# Reshaping a minibinder for an archaeal plasmid stabilization protein

The starting design was a 65-residue minibinder of helices and strands, modelled against an archaeal plasmid stabilization system protein, or possibly one domain of it. Every structure and binding effect described here is a computational prediction rather than a measurement.

Target sequence: MFSVLIHPDVAKFLDKLSEEDRRRCVEALRRLKEDPFTPHPGADIKKLKGRDKTMYRLRVGDFRFEYFVEGNTVYVVEAFRRGRGYR

Starting binder: MSEVERANAEVEEIARRYEGAEFTRAVKERFGDRVRITPDGRVVFKYELDGDLELEVWLPLPERQ

Predicted complex (target, then binder):
């Protein structure tokens, strides 16, 4: 079982969400404790390419969380919403 | 100011005054079980949602020289 730590910037992102969206995102982030490498129903995981450190992206509805794993700890370092397109 | 922002500011203030075991003691005295210090020295704060879900937030601190 893994520990999941989020950066304060990610916590701030979660604080700005509606209660429903925040709860859904927090539940998905907590599932990373069980398996941070394999997608779960309703929560897709993608391995990111082109990085010196292996990174992953968790997708929860309109929201994305990027993280890396060191030892038994998942470090969630960035959060953002899916936009309409590129800006 | 959010709970995480307040906790981070307080831990930073403690870090300016104390180091080593004194830092650990001061943080635990202030926050009790809301905070833990990992073996590698990170300060971790409990982030609670609606009283029944929680995540942990690591509080970034300047590296000591």
């Amino acid at each position: 079982m893994f520990s999941v730590l989020i950066h304060p910037d990610v916590a701030k992102f979660l604080d700005k969400l509606s209660e429903e969206d925040r709860r859904r995102c927090v539940e998905a982030l907590r599932r990373l404790k069980e398996d941070p490498f394999t997608p779960h129903p309703g929560a897709d995981i993608k391995k990111l390419k082109g990085r010196d450190k292996t990174m992953y992206r968790l997708r929860v509805g309109d929201f994305r969380f990027e993280y890396f794993v060191e030892g038994n700890t998942v470090y969630v370092v960035e959060a953002f919403r899916r936009g309409r397109g590129y800006r | 100011m959010s709970e995480v922002e307040r906790a981070n500011a307080e831990v930073e203030e403690i870090a300016r005054r104390y180091e080593g075991a004194e830092f650990t003691r001061a943080v635990k005295e202030r926050f009790g079980d809301r905070v833990r210090i990992t073996p590698d020295g990170r300060v971790v704060f409990k982030y609670e949602l609606d009283g029944d879900l929680e995540l942990e937030v690591w509080l970034p601190l300047p590296e000591r020289q």

The binder's third strand lay alongside a target strand, with binder Glu56 and Trp58 making backbone hydrogen bonds to target Ile6. Binder Leu49, Leu53 and Leu55 gathered around Val26 on a target helix, while binder Val4, Val57 and Pro60 surrounded target Pro8. Salt bridges joined binder Glu5 to target Lys12 and binder Asp52 to target Arg23. Each mutant was made from the best design so far, called the baseline, and compared with it.

1. The first mutant changed Leu53 to Arg, Leu55 to Phe and Val57 to Thr, all on the third strand. The leucines had rested against target Val26 and its neighbours, and the valine against target Ile6 and Pro8. Predicted affinity was far lower than the baseline's. No reliable binding pose emerged, perhaps because a nonpolar face had taken on charge, bulk and polarity at once.

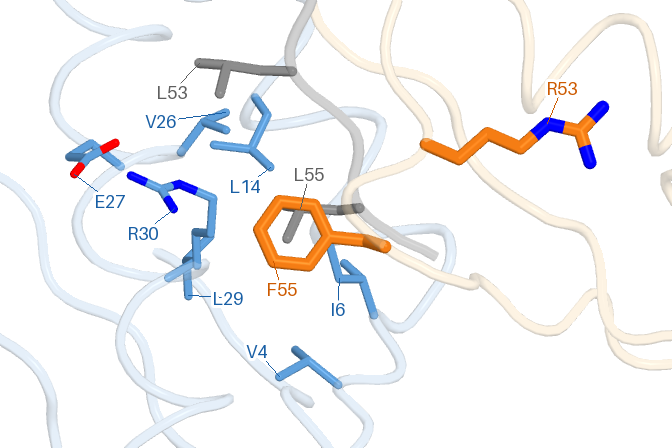
Leu55 to Phe and Leu53 to Arg, with old side chains in gray, new ones in orange and target residues, including Ile6, Val26 and Arg30, in blue. Each close-up shows one of several predicted models, with close polar atoms joined by dashes; the discussion ignores those that don't recur across predictions.

2. Tyr47 to His replaced a second-strand residue that touched target Leu14 and hydrogen-bonded to target Asp15. The predicted outcome was a gain of affinity, and this became the baseline. Histidine kept the hydrogen bond and gave up Leu14. A smaller polar ring may have fitted more easily, though the contacts alone do not explain the gain.

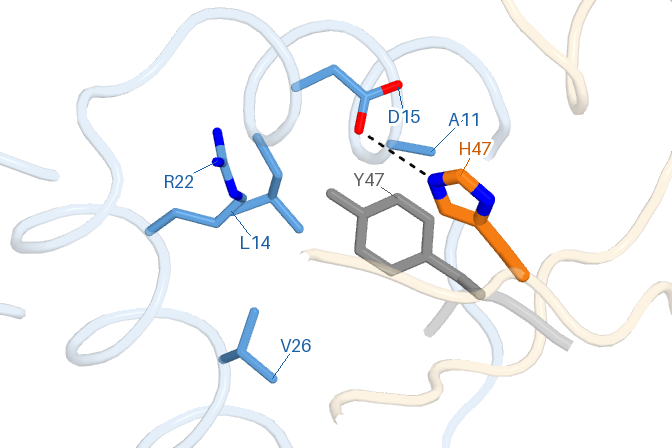
Tyr47 to His beside target Leu14 and Asp15.

3. Next came Asp50 to Glu, Val57 to Ile and Pro60 to Val. Asp50, in a loop, had formed a salt bridge with target Arg22 near the like-charged target Glu19, and the other two had leaned on target Pro8. The interaction was predicted to suffer badly, and the binder could not be placed with confidence. Crowding near Pro8 or the loss of proline's rigidity might have contributed.

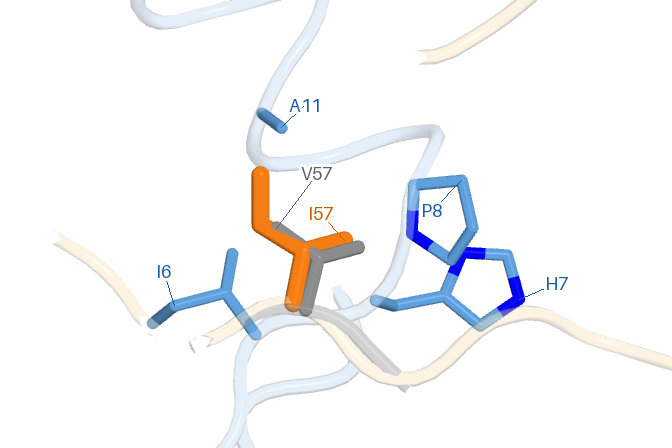
Val57 to Ile near target Ile6, Pro8 and Ala11.

4. Leu59 to Lys altered a loop residue with no lasting target contact. The computed binding verdict was much worse, with no dependable pose. Lost contacts cannot account for this, but the leucine may have supported the binder's own fold in a way that a charged side chain could not.

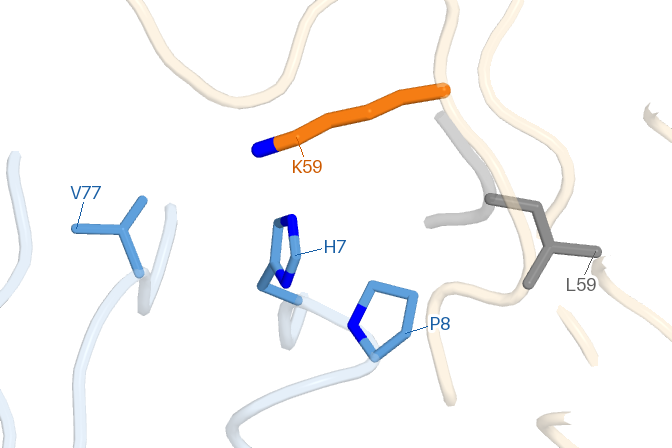
Leu59 to Lys, laid onto the earlier design's pose, near target His7, Pro8 and Val77.

5. This mutant combined Ser2 to Asn, Val57 to Met and Pro60 to Met. Ser2, near the binder's tip, had grazed target Asp15, while Val57 and Pro60 had flanked target Pro8. Modelled affinity fell far below the baseline's, and the binder's position became uncertain. Long, flexible methionines may have been poor substitutes for compact residues there, although no replacement was tested alone.

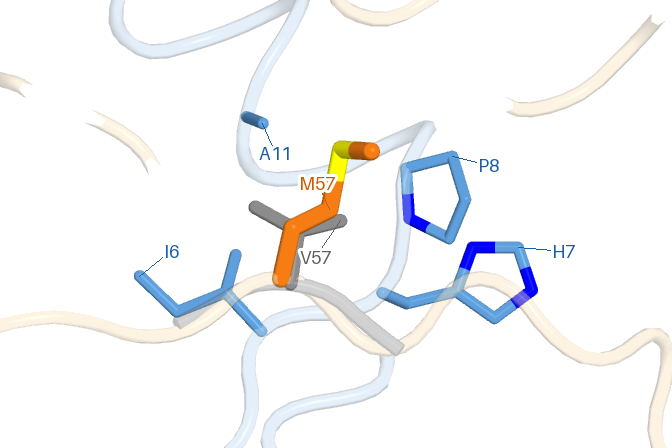
Val57 to Met beside target Ile6 and Pro8.

6. Trp58 to Val shrank a third-strand residue that lay across target Leu5, Ile6, His7 and Tyr75. The prediction was a loss of affinity. Valine kept the backbone bond to Ile6 but packed only against Leu5, so the likely cost was covering less surface with nothing to compensate.

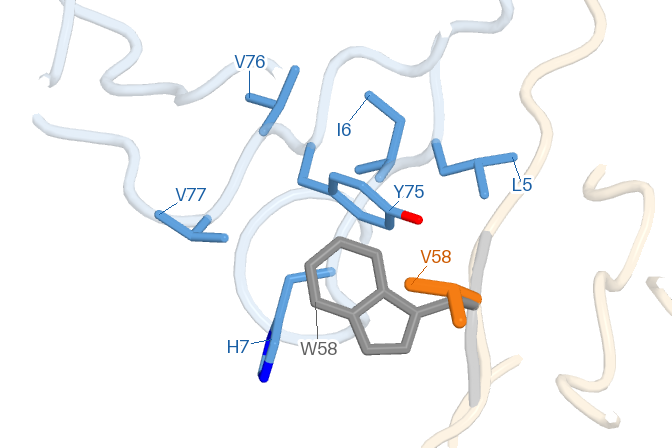
Trp58 to Val with target Leu5, Ile6, His7 and Tyr75.

7. Glu56 to Pro changed a third-strand residue that touched target Leu5 and paired with the backbone of target Ile6. The modelled interaction suffered severely. The binder took a different pose, in which the proline only brushed target His7. Proline has no backbone NH to donate and fits poorly within strands, so it probably broke the pairing.

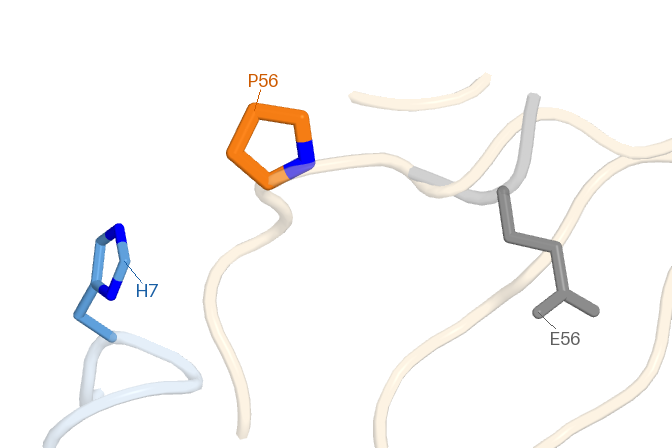
Glu56 to Pro near target His7, with the old binder laid onto the new pose.

8. Leu59 to Phe put an aromatic ring at a loop position that had no regular contact with the target. Predicted binding held about steady, and the baseline was kept. The ring reached target Pro8, while binder Val4 gained packing on target Ala11 and binder Glu5 on target Lys12. The position seemed to tolerate this larger nonpolar residue without profiting from the added contacts.

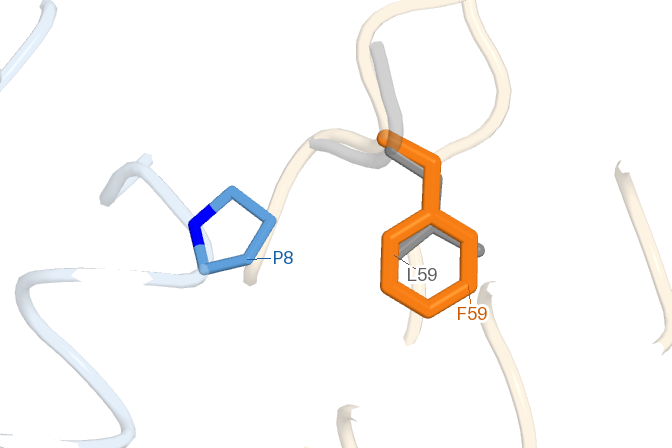
Leu59 to Phe beside target Pro8.

9. Asp52 to Glu, Leu55 to Ala and Trp58 to Tyr came together on the third strand. Asp52 had paired with target Arg23, Leu55 had touched target Ile6 and Val26, and Trp58 had covered target Leu5 through His7 and Tyr75. Expected affinity was far lower than the baseline's, and no convincing pose was found. Trimming Leu55 plausibly left a hydrophobic gap, though the other replacements may have shared the blame.

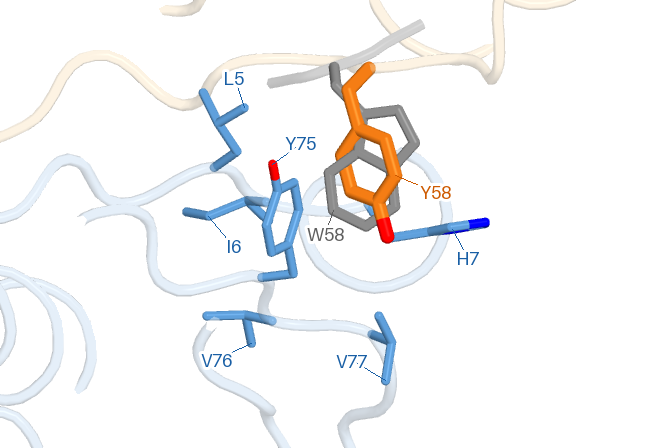
Trp58 to Tyr near target Leu5, His7 and Tyr75.

10. Leu53 to Phe, Leu55 to Gln and Val57 to Met changed the row of side chains facing target Arg23, Val26, Ile6 and Pro8. The predicted outcome was a large loss of affinity. The binder shifted, leaving Phe53 and Gln55 without stable contacts and Met57 just skimming Ile6 and Pro8. The original aliphatic row probably matched this surface in both shape and hydrophobicity.

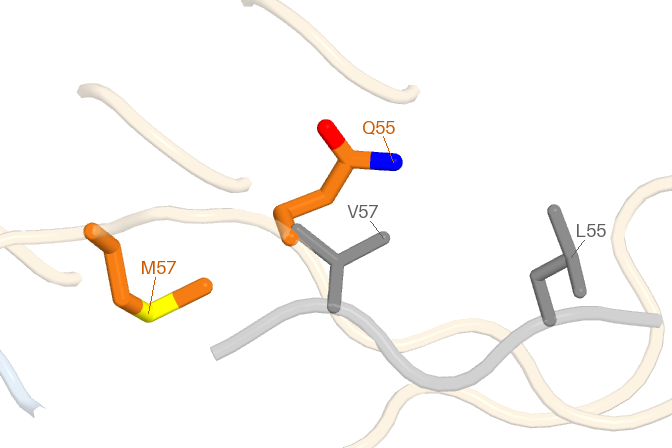
Val57 to Met and Leu55 to Gln, with the old binder laid onto the new pose and no target residue close enough to draw.

11. This mutant carried Asp50 to Gly, Glu54 to Asp and Leu55 to Ala. The old residues had supplied, respectively, the salt bridge to target Arg22, a backbone hydrogen bond to target Arg30, and packing on target Ile6 and Val26. The interaction was computed to suffer greatly, with no trustworthy pose. Besides removing a charge and a hydrophobic contact, the set may have loosened the binder's hairpin.

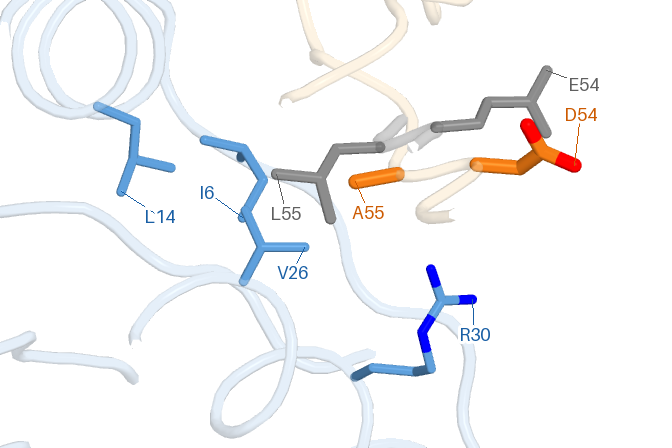
Leu55 to Ala and Glu54 to Asp with target Ile6, Val26 and Arg30.

12. Glu5 to Tyr, Asp50 to Tyr and Leu59 to Met followed. Glu5, on the first helix, had formed a salt bridge with target Lys12, as had Asp50 with target Arg22, while Leu59 had no steady partner. The verdict on predicted binding was far worse. Tyr5 lay against Lys12, and Tyr50 packed on target Leu14, Arg22 and Val26 and hydrogen-bonded to target Asp15 and the Ala11 backbone. However, binder His47 lost Asp15, and binder Asp52 and Leu53 lost target Arg23. The new contacts apparently could not repay the loss of the old ones, salt bridges included.

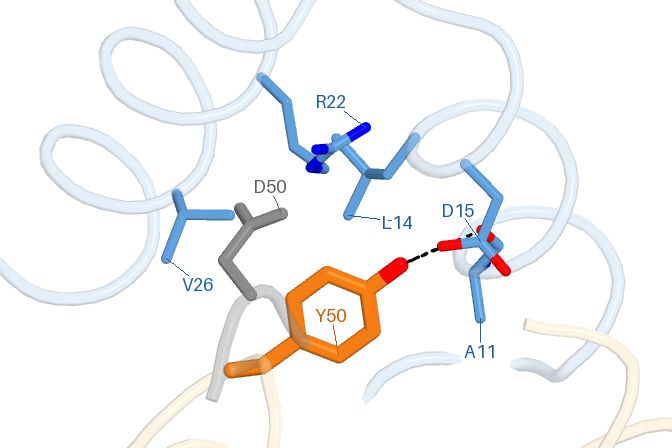
Asp50 to Tyr near target Leu14, Asp15 and Arg22, with the old binder laid onto the new pose.

13. Arg42 to Val, Asp50 to Gln and Trp58 to Val were combined. Arg42, on the second strand, had shared target Tyr75 with Trp58, and Asp50 had paired with target Arg22. Predicted affinity dropped far below the baseline's, and the binder found no settled placement. Shortening both residues at Tyr75 while neutralizing the loop's salt bridge may have removed too much support.

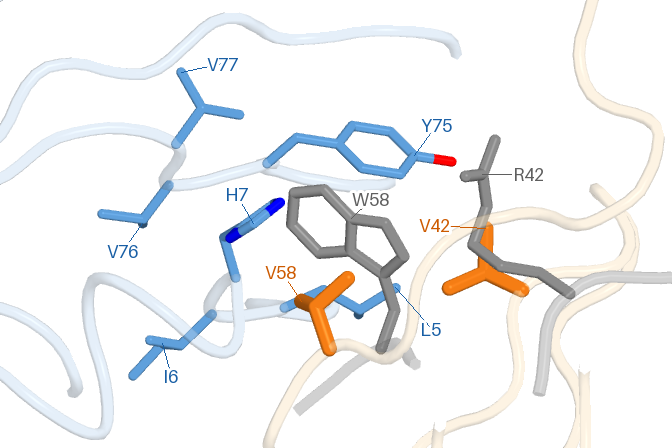
Trp58 to Val and Arg42 to Val near target Leu5 and Tyr75.

14. The next mutant joined Asn8 to His, Arg42 to Gln and Trp58 to Val. Asn8, on the first helix, had made no consistent contact, while Arg42 and Trp58 had both touched target Tyr75. A gain of affinity was predicted, and all three entered the baseline. Gln42 hydrogen-bonded to Tyr75, His8 grazed target Pro8, and Val58 kept its backbone bond to target Ile6. Binder Val57 also reached target Ala11, while binder Glu56 left target Leu5. Since Val58 alone had been unfavorable, Gln42, His8 or both presumably changed the balance, possibly through the new hydrogen bond.

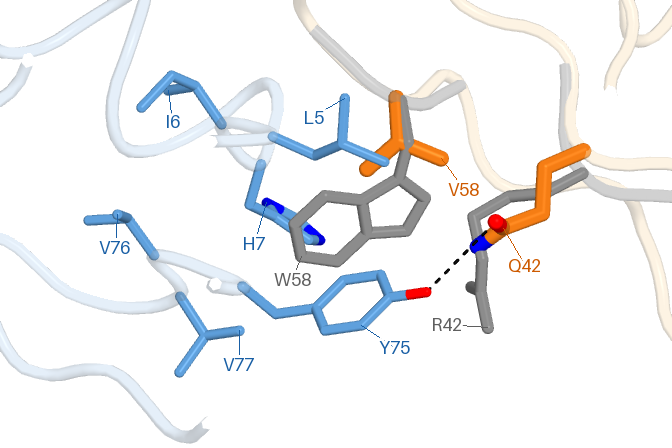
Trp58 to Val and Arg42 to Gln near target Leu5 and Tyr75.

15. Val4 to Thr, His8 to Phe and Leu49 to Phe came next. Val4, on the first helix, had touched target Pro8 and Ala11, His8 had brushed Pro8, and Leu49, on the second strand, had met target Arg22. The modelled interaction was essentially unaffected, so the baseline stood. Phe49 spread over target Leu14, Arg22 and Val26, and Phe8 packed on Pro8, but Thr4 disengaged and binder Pro60 lost Pro8. These and other small gains and losses may have cancelled.

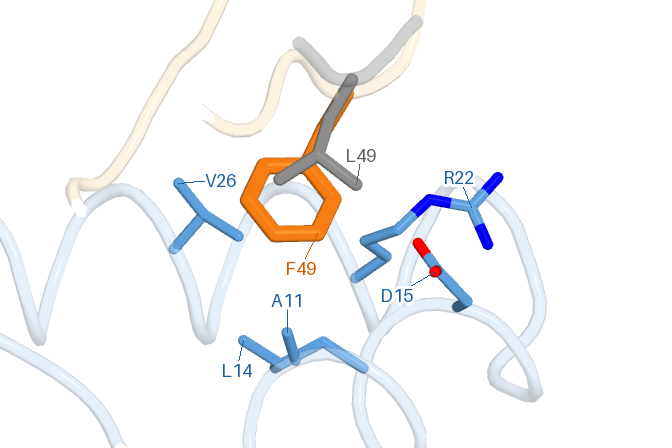
Leu49 to Phe among target Leu14, Arg22 and Val26.

16. Phe23 to Leu and Ile37 to Val accompanied Leu49 to Phe. The first two, on the binder's second helix and first strand, had no persistent target contact, while Leu49 had touched target Arg22. The computed binding verdict was an improvement, and all three were carried forward. Phe49 nestled against target Ala11, Leu14, Arg22 and Val26. Binder Leu53 gained target Glu27 and binder Leu55 gained target Leu29 and Arg30, although binder His47 lost target Asp15 and binder Val57 lost Ala11. The ring probably filled the space between the target helices better, but Leu23 and Val37, still without contacts, may have helped through the fold.

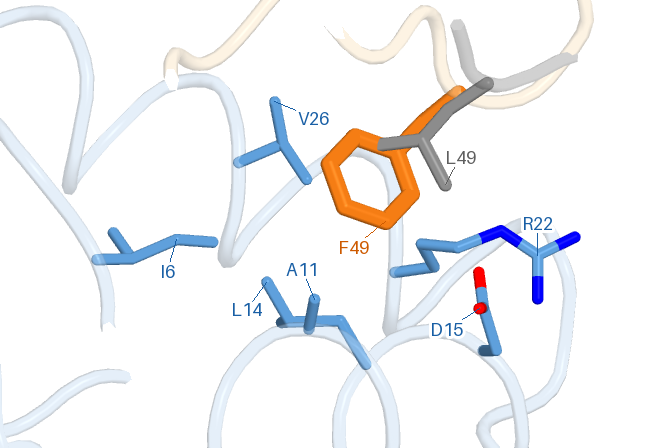
Leu49 to Phe among target Ala11, Leu14, Arg22 and Val26.

17. Val35 to Ala trimmed a first-strand residue that made no sustained contact with the target. Predicted affinity was similar to the baseline's, and the replacement was not kept. Alanine also stayed clear of the target, and binder His47 regained its hydrogen bond to target Asp15 without evident benefit.

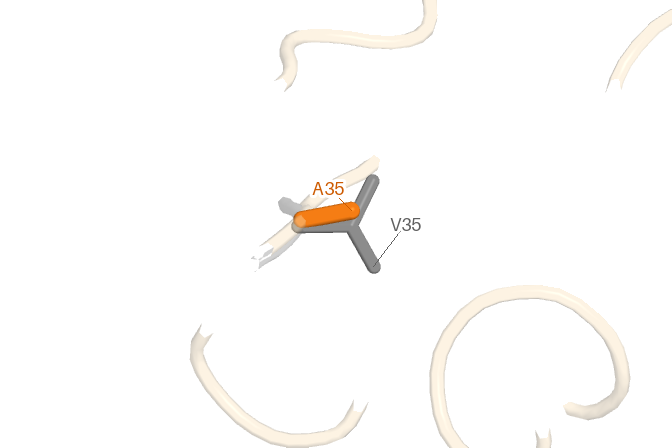
Val35 to Ala, with no target residue close enough to draw.

The best design overall was mutant 16, which had a confidently modelled interface and was predicted to bind far better than the start. It carried Asn8 to His, Phe23 to Leu, Ile37 to Val, Arg42 to Gln, Tyr47 to His, Leu49 to Phe and Trp58 to Val.

Final binder: MSEVERAHAEVEEIARRYEGAELTRAVKERFGDRVRVTPDGQVVFKHEFDGDLELEVVLPLPERQ

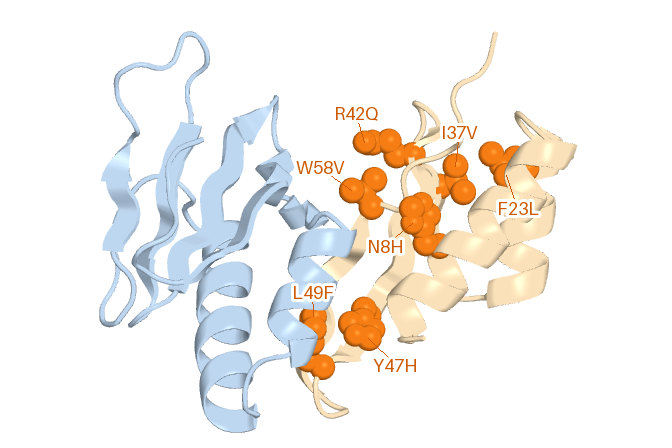
The whole final complex, with the target in pale blue, the binder in pale orange and side chains that differ from the start as orange spheres.

For this target, the predictions favor a binder strand that pairs with target Ile6 through the backbone at positions 56 and 58. That strand should present aliphatic side chains, as Leu53, Leu55 and Val57 did, to the surface running from target Val26 to Pro8, with compact binder Val4 and Pro60 closing around Pro8. Acidic residues at binder positions 5, 50 and 52 suit target Lys12, Arg22 and Arg23.

Within the binder, histidine was favored over tyrosine at 47, the only gain traced to a single replacement. Phenylalanine at 49, against target Leu14 and Val26, and glutamine at 42, bonding to target Tyr75, were favored as parts of combinations. The predictions argue against proline at 56, lysine at 59 and shrinking Trp58 to valine on its own. Every mutant that altered Asp50, Leu55 or Val57 also fared far worse, though always alongside other replacements, so those residues are safest left in place.